# Editing a minibinder against ribonuclease P protein component 4

The starting design is a helical, 75-residue minibinder that lays its first two helices against ribonuclease P protein component 4 from TACK group archaea.

Target sequence: MRVKDRRRDYIKDIAVQRIGKLIKLAEEIYSRDQELANRYAELAYRISLRARVKIPKKYKYRICRKCKSFLVPGRNMSVRLKSRREPHLVIKCLVCGYTKRIPYKKGLKVSKSCNNSSGSS

Starting design: QEESISSEKREDYRPLLNFFLEFFRDLKKYYKEGDSSDVKEEFYFYFELFSDFFGKNFPKSYVKELLEEFKKIIQ

Predicted complex (target, then binder):
């Protein structure tokens, strides 16, 4: 692998890590300044476009795909587990009403804000 | 509002400033003397993005601080 190709891959990896950090900062600021949290999420999206990387799956549901608001479970985002035929999470943006359905894998931990049992590992 | 730039707001801004500086330091690790202009282009793109973000959301003194630290990193 040439040095240029390794450097390009690492630059993308840096961008992915920084997107995650920025989303965590957005979560930390949300209670004090929701508009700034939205701007942090927008910044993370702009980084992802420039670096041509996807926002990691564990974070991509924290930004509404329709209205681009930063989503905090229990505040402006609801998450419900539905398990009729195929278990899935229903994520709803309470700002604009947009709803996203995500396949749920049995046995994996889901965020505590998703109301999974804390007794399960 | 000028009064919203209190010590609490400075605490909110400090982690973001540190985030930007850490981002530049991470990118710097792979910048080498004689590298193509593509790497410099990435530095300048992110600097423009971050300073525009600071100028819209934060006092100009923080934009100046970002610029001063950016110059140290790219040298």
């Amino acid at each position: 692998m040439r040095v240029k190709d390794r450097r390009r891959d690492y630059i993308k990896d840096i961008a992915v890590q920084r997107i995650g950090k920025l989303i965590k900062l957005a979560e930390e600021i949300y209670s004090r300044d929701q508009e700034l949290a939205n701007r942090y999420a927008e910044l993370a999206y702009r980084i992802s476009l420039r670096a041509r990387v996807k926002i990691p799956k564990k974070y991509k549901y924290r930004i509404c795909r329709k209205c681009k608001s930063f989503l905090v479970p229990g505040r402006n985002m609801s998450v419900r587990l539905k398990s009729r035929r195929e278990p899935h999470l229903v994520i709803k943006c309470l700002v604009c009403g947009y709803t996203k359905r995500i396949p749920y894998k049995k046995g994996l931990k889901v965020s505590k804000s998703c109301n999974n049992s804390s007794g399960s590992s | 509002q000028e009064e919203s730039i209190s010590s609490e707001k400075r605490e909110d801004y400090r982690p973001l400033l540190n985030f930007f500086l850490e981002f530049f330091r991470d990118l710097k690790k792979y910048y080498k003397e004689g590298d193509s202009s593509d790497v410099k282009e990435e530095f300048y793109f992110y600097f423009e993005l971050f300073s525009d973000f600071f100028g819209k959301n934060f006092p100009k003194s923080y934009v100046k601080e970002l610029l001063e630290e950016f110059k140290k990193i790219i040298q």

On binder helix 1, Phe19 and Phe23 flank target Arg18, while Tyr30 reaches target Arg7 and Tyr10. Helix 2 covers target Leu43 and Ile47 with nonpolar side chains, and acidic binder residues pair with the surrounding arginines. All structures and binding changes here are computed, and none was confirmed by measurement.

Each step edits the reference, meaning the best design so far, and is compared with it. Edits carry forward only where stated.

1. Binder Phe23, in helix 1, rests against target Ile14, Arg18 and Ile47. Should we worry that p.Phe23Leu will harm predicted binding? Result: No, the prediction is about the same. Of those partners, leucine keeps only Arg18. Binder Phe45 and Leu49 now reach target Ile47, which may compensate for the missing ring.

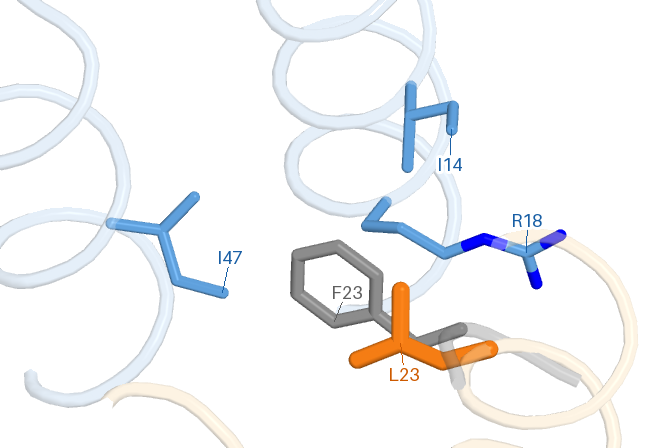
Close-up of p.Phe23Leu, with the old side chain gray, the new one orange, and target Ile14, Arg18 and Ile47 blue. Here and below, any dashes link polar atoms that lie close in one sampled model; some don't hold up in repeat predictions, and the text doesn't count them.

2. Binder Tyr46, in helix 2, lies against target Ile47 and Arg50. Is the p.Tyr46Arg variant predicted to bind more tightly or more loosely? Result: Neither; it is expected to bind about as well. Arginine gives up those contacts and sits near the like charge of target Arg18. The binder shifts, perhaps accommodating the change.

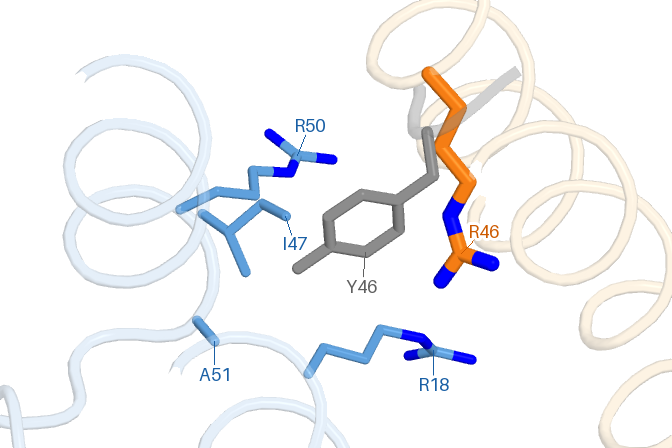
The p.Tyr46Arg edit with target Arg18, Ile47, Arg50 and Ala51.

3. Binder Leu16 touches target Tyr40, binder Tyr30 meets target Arg7 and Tyr10, and binder Glu42 forms a salt bridge with target Arg50. What is the outcome of p.Leu16Gln + p.Tyr30Lys + p.Glu42Asn? Result: Greatly impaired predicted binding. The binder cannot be placed reliably, so its new contacts are unknown. Adding positive charge and removing an acid probably suits this arginine-rich surface poorly, but no edit can be singled out.

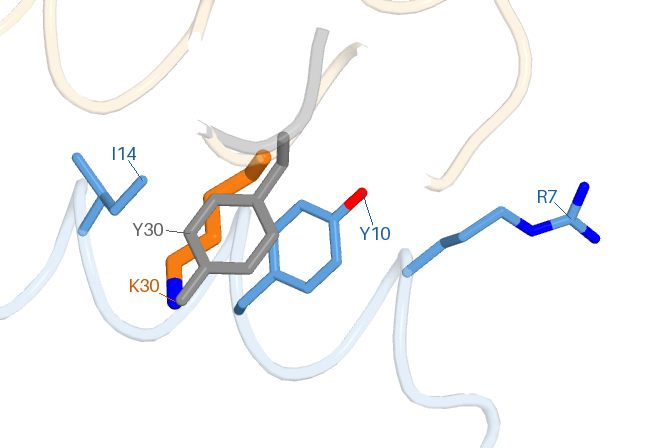
The p.Tyr30Lys edit with target Arg7, Tyr10 and Ile14.

4. Binder Glu42 reaches target Arg50 from within helix 2. What is the effect of p.Glu42Pro? Result: Very unfavourable: modelled binding suffers badly. No dependable placement emerges. Proline lacks both the charge for a salt bridge and the backbone hydrogen that helps hold a helix together, and either loss could contribute.

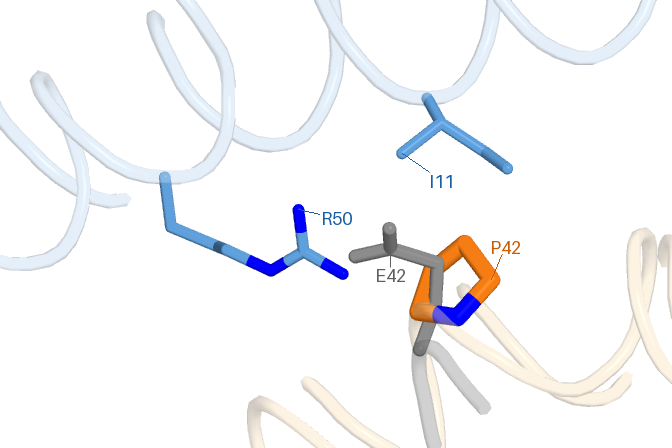
The p.Glu42Pro edit with target Ile11 and Arg50.

5. Binder Asp12 touches target Ile29 and pairs with target Arg32. Farther along helix 1, Leu16 meets target Tyr40, and Tyr30 meets target Arg7 and Tyr10. Does p.Asp12Tyr + p.Leu16Tyr + p.Tyr30Ile reduce predicted affinity? Result: Yes, computed affinity falls. Binder Tyr16 adds target Leu25, and binder Ile30 adds target Ile11 and Ile14. Binder Tyr12 keeps its neighbours but cannot form the salt bridge, and binder Lys9 parts from target Asp33. The extra packing may not repay the lost charge pairs.

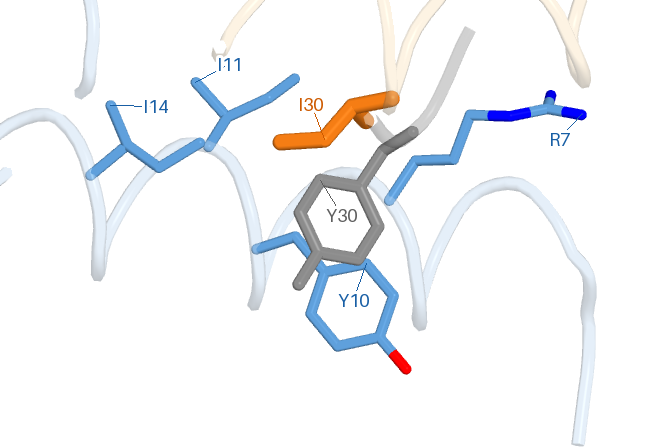
The p.Tyr30Ile edit with target Arg7, Tyr10, Ile11 and Ile14.

6. Binder Leu16 sits against target Tyr40. Briefly, what does p.Leu16Trp do? Result: It impairs predicted binding. Tryptophan still meets Tyr40, but binder Lys9, Asp12 and Phe23 lose target Asp33, Ile29 and Ile47, respectively. The bulky ring may disturb the seating of helix 1.

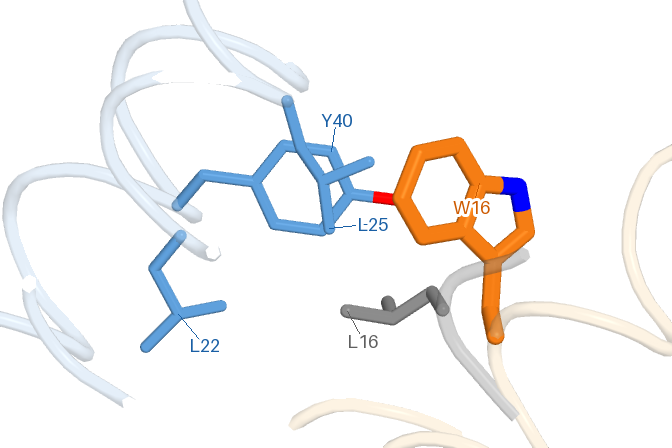
The p.Leu16Trp edit with target Leu22, Leu25 and Tyr40.

7. Binder Phe53, in helix 2, covers target Arg39, Tyr40 and Leu43. Is p.Phe53Ser cause for concern? Result: No, modelled binding stays about level. Serine only grazes target Arg39, while binder Phe54 gains target Leu36, and binder Tyr31 and Asp38 engage target Arg7. These gains may offset the lost packing.

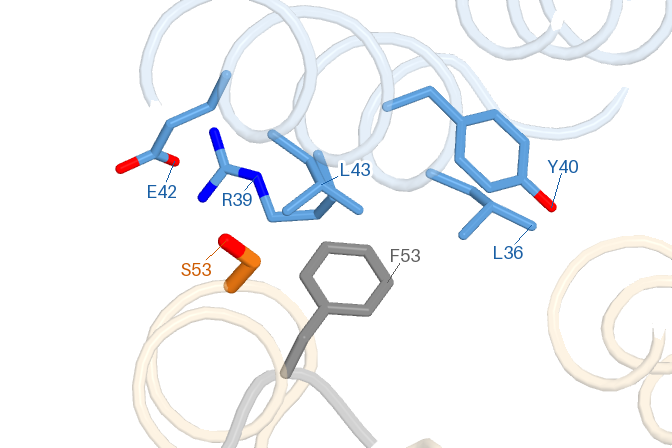
The p.Phe53Ser edit with target Leu36, Arg39, Tyr40, Glu42 and Leu43.

8. Binder Tyr30 leans on target Arg7 and Tyr10. Would p.Tyr30Arg be expected to tighten or loosen binding? Result: The prediction is much looser binding. Arginine still touches Tyr10 but brings positive charge beside Arg7, and binder Glu22 loses its salt bridge to target Arg18. Repulsion is a plausible cause, consistent with lysine in step 3, though it cannot explain step 5, where this position is uncharged.

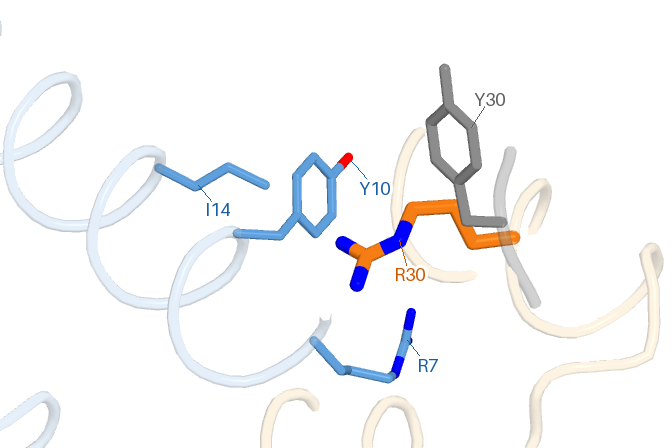
The p.Tyr30Arg edit with target Arg7, Tyr10 and Ile14, the old binder overlaid on the new pose.

9. Binder Phe23 contacts target Ile14, Arg18 and Ile47; binder Tyr30, target Arg7 and Tyr10; and binder Phe45, target Arg50. What is the outcome of p.Phe23Met + p.Tyr30Phe + p.Phe45Ile? Result: Impaired predicted binding. Binder Met23 keeps only target Arg18, while binder Phe30 adds target Ile11 and Ile14. Target Arg50 touches the new Ile45 but loses binder Glu42 and Tyr46. That thinner cover may matter, although the edits are not separable.

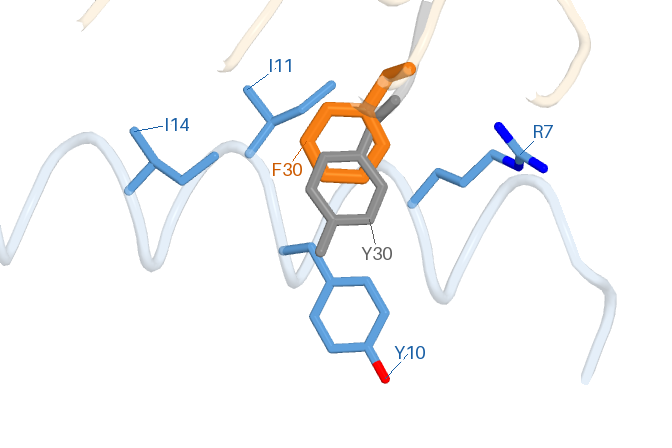
The p.Tyr30Phe edit with target Arg7, Tyr10, Ile11 and Ile14.

10. Binder Ile74, in helix 3, makes no lasting contact with the target. How would you characterise the effect of p.Ile74Met? Result: Favourable: predicted binding improves, and this variant becomes the reference. Methionine also stays off the target, and binder Lys9 loses its salt bridge to target Asp33. The contacts do not explain the gain.

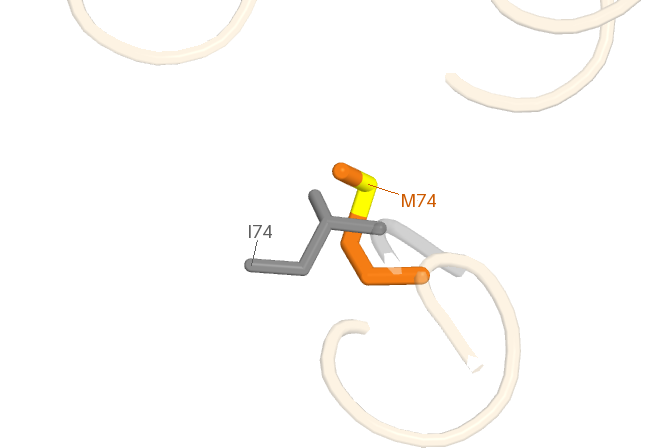
The p.Ile74Met edit, with no target residue close enough to draw.

11. Binder Leu49, in helix 2, nestles against target Leu43 and Arg46. Does p.Leu49Tyr lower predicted affinity? Result: Yes, computed affinity drops sharply. Tyrosine keeps these partners, but binder Phe19, Phe23 and Tyr46 lose target Leu25, Ile47 and Arg50, respectively. A larger side chain here may prop the surfaces apart.

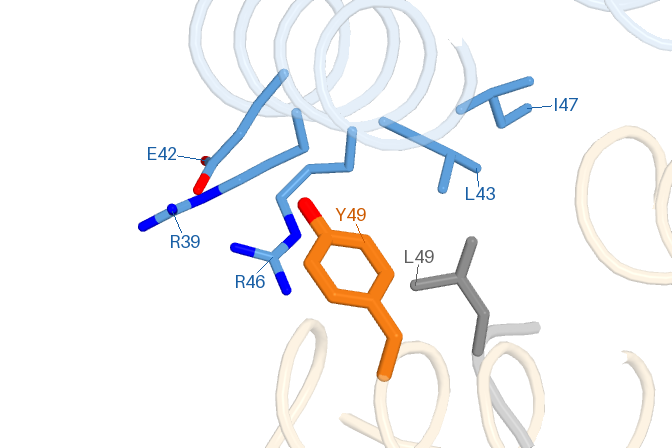
The p.Leu49Tyr edit with target Arg39, Glu42, Leu43, Arg46 and Ile47.

12. Binder Phe58, in the loop after helix 2, touches target Leu36. In short, what does p.Phe58Trp do? Result: It severely impairs modelled binding. Tryptophan finds no stable partner on the target, and binder Phe19, Phe23 and Phe53 lose target Leu25, Ile47 and Tyr40, respectively. The larger ring may fit poorly within the binder itself.

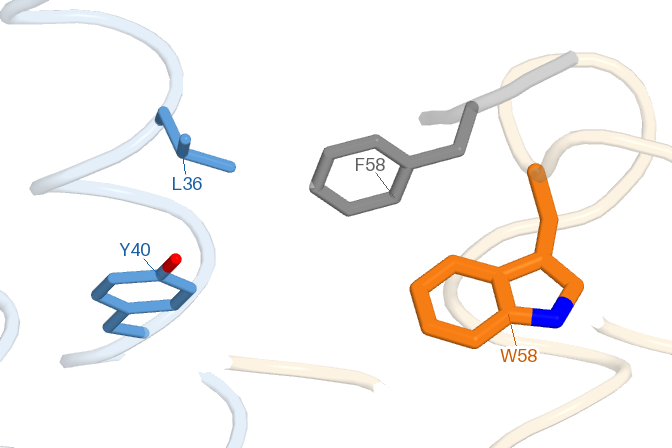
The p.Phe58Trp edit with target Leu36 and Tyr40.

13. Binder Lys60, in helix 3, has no persistent target contact. Should we worry about p.Lys60Glu? Result: No, predicted binding is essentially unaffected. Glutamate likewise finds no partner, although binder Arg10 now meets target Asp33 and Leu36. Negative charge away from the interface seems to offer little here.

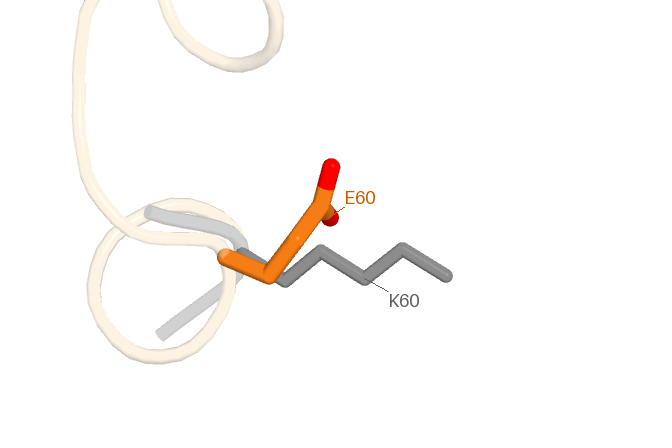
The p.Lys60Glu edit, with no target residue near enough to show.

14. In the reference, binder Leu27 touches target Ile14, binder Asp52 has no regular target partner, and binder Phe53 covers target Arg39, Tyr40 and Leu43. Is p.Leu27Asn + p.Asp52Glu + p.Phe53Leu predicted to bind more tightly or more loosely? Result: More tightly, by the prediction, and all these edits enter the reference. The binder shifts: its Asn27 hydrogen-bonds to target Arg18, its Glu52 forms a salt bridge with target Arg46, and its Leu53 meets target Glu42 and Leu43. Target Arg18 also trades its pairing with binder Glu22 for a backbone hydrogen bond with binder Phe23. Glutamate's longer reach and asparagine's polar amide plausibly suit these arginines, but no edit is tested alone.

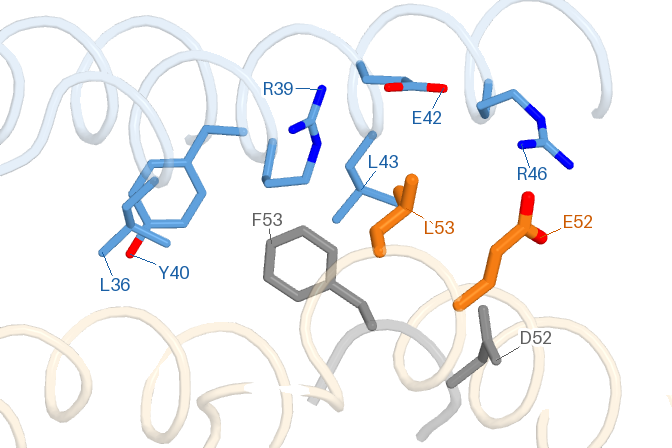
The p.Asp52Glu + p.Phe53Leu edits with target Leu36, Arg39, Tyr40, Glu42, Leu43 and Arg46.

15. Binder Glu2, in the opening loop, stays off the target. Binder Phe45 and Tyr46 both touch target Arg50, and Tyr46 also meets target Ile47. What is the outcome of p.Glu2Asp + p.Phe45Tyr + p.Tyr46Phe? Result: Roughly unchanged predicted binding. Binder Asp2 remains unengaged and both rings keep their partners, suggesting that the rings matter more than the hydroxyl.

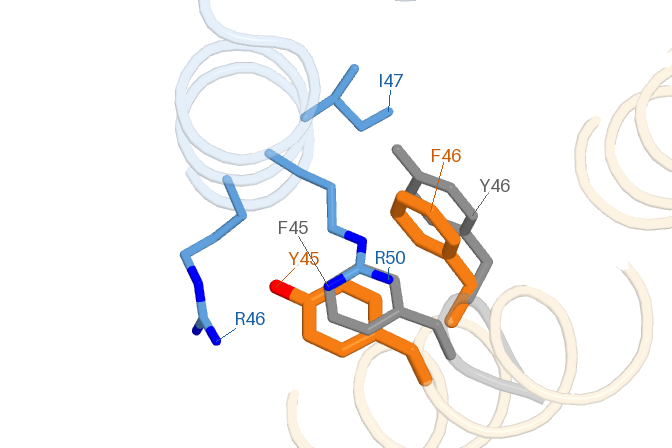
The p.Phe45Tyr + p.Tyr46Phe edits with target Arg46, Ile47 and Arg50.

16. In the current reference, binder Phe58 no longer touches the target consistently. What is the effect of p.Phe58Trp in this setting? Result: Very unfavourable: predicted binding suffers greatly. Tryptophan is also unengaged, and binder Asp26 gains a backbone hydrogen bond with target Tyr10. These contacts do not explain the loss; a poor fit within the binder remains possible.

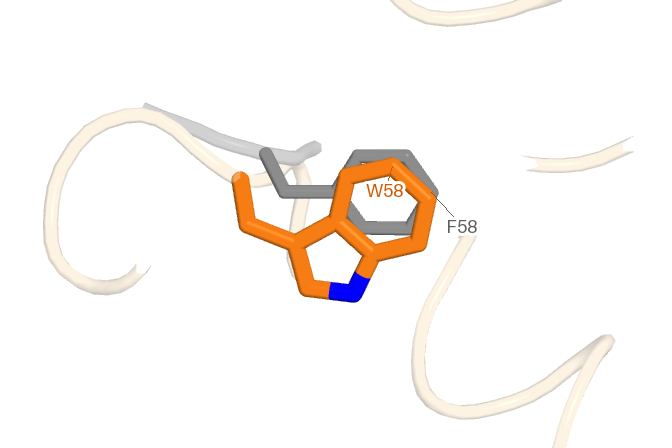
The p.Phe58Trp edit, with no target residue within drawing range.

17. Binder Asp12 meets target Ile29 and Arg32, binder Asn27 hydrogen-bonds to target Arg18, and binder Phe54, in helix 2, lies among target Leu36, Arg39, Tyr40 and Leu43. Does p.Asp12Glu + p.Asn27Glu + p.Phe54Trp reduce predicted affinity? Result: Yes, the computed loss is large. Binder Glu27 forms a salt bridge with target Arg18, and binder Trp54 keeps the same neighbours. Binder Glu12, however, leaves target Arg32 and approaches the like charge of target Asp33. That repulsion or tryptophan's bulk could be responsible.

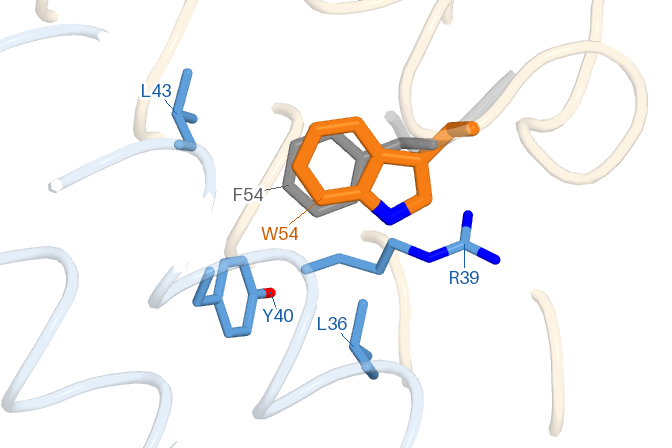
The p.Phe54Trp edit with target Leu36, Arg39, Tyr40 and Leu43.

The best design comes from step 14 and carries p.Leu27Asn + p.Asp52Glu + p.Phe53Leu + p.Ile74Met. It is predicted to bind far better than the start, with a confidently modelled interface.

Final design: QEESISSEKREDYRPLLNFFLEFFRDNKKYYKEGDSSDVKEEFYFYFELFSELFGKNFPKSYVKELLEEFKKIMQ

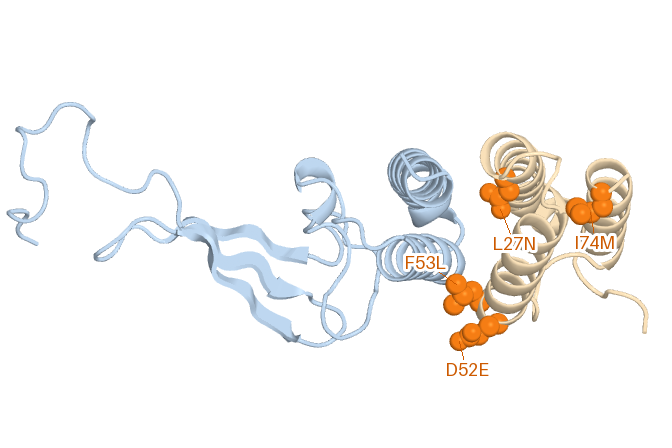
The final complex, with the target pale blue, the binder pale orange and the side chains that differ from the start as orange spheres.

For this target, the predictions favour a nonpolar centre bordered by acids and hydrogen-bonding groups. Binder Leu16, Phe20, Tyr46, Leu49, Leu53 and Phe54 cover target Tyr40, Leu43 and Ile47, while binder Phe19 and Tyr30 extend the packing to target Leu22 and Tyr10. Around them, binder Asp12, Glu42 and Glu52 pair with target Arg32, Arg50 and Arg46, respectively. Binder Asp35 and Asp38 meet target Arg7, and binder Asn27 offers an amide to target Arg18.

In the settings tried, the predictions tolerate smaller side chains at binder positions 23 and 53, and the exchange of phenylalanine and tyrosine at 45 and 46. They prefer methionine at 74 for reasons the contacts do not reveal. They argue against positive charge at 30, proline at 42, and larger aromatic side chains at 16, 49 and 58.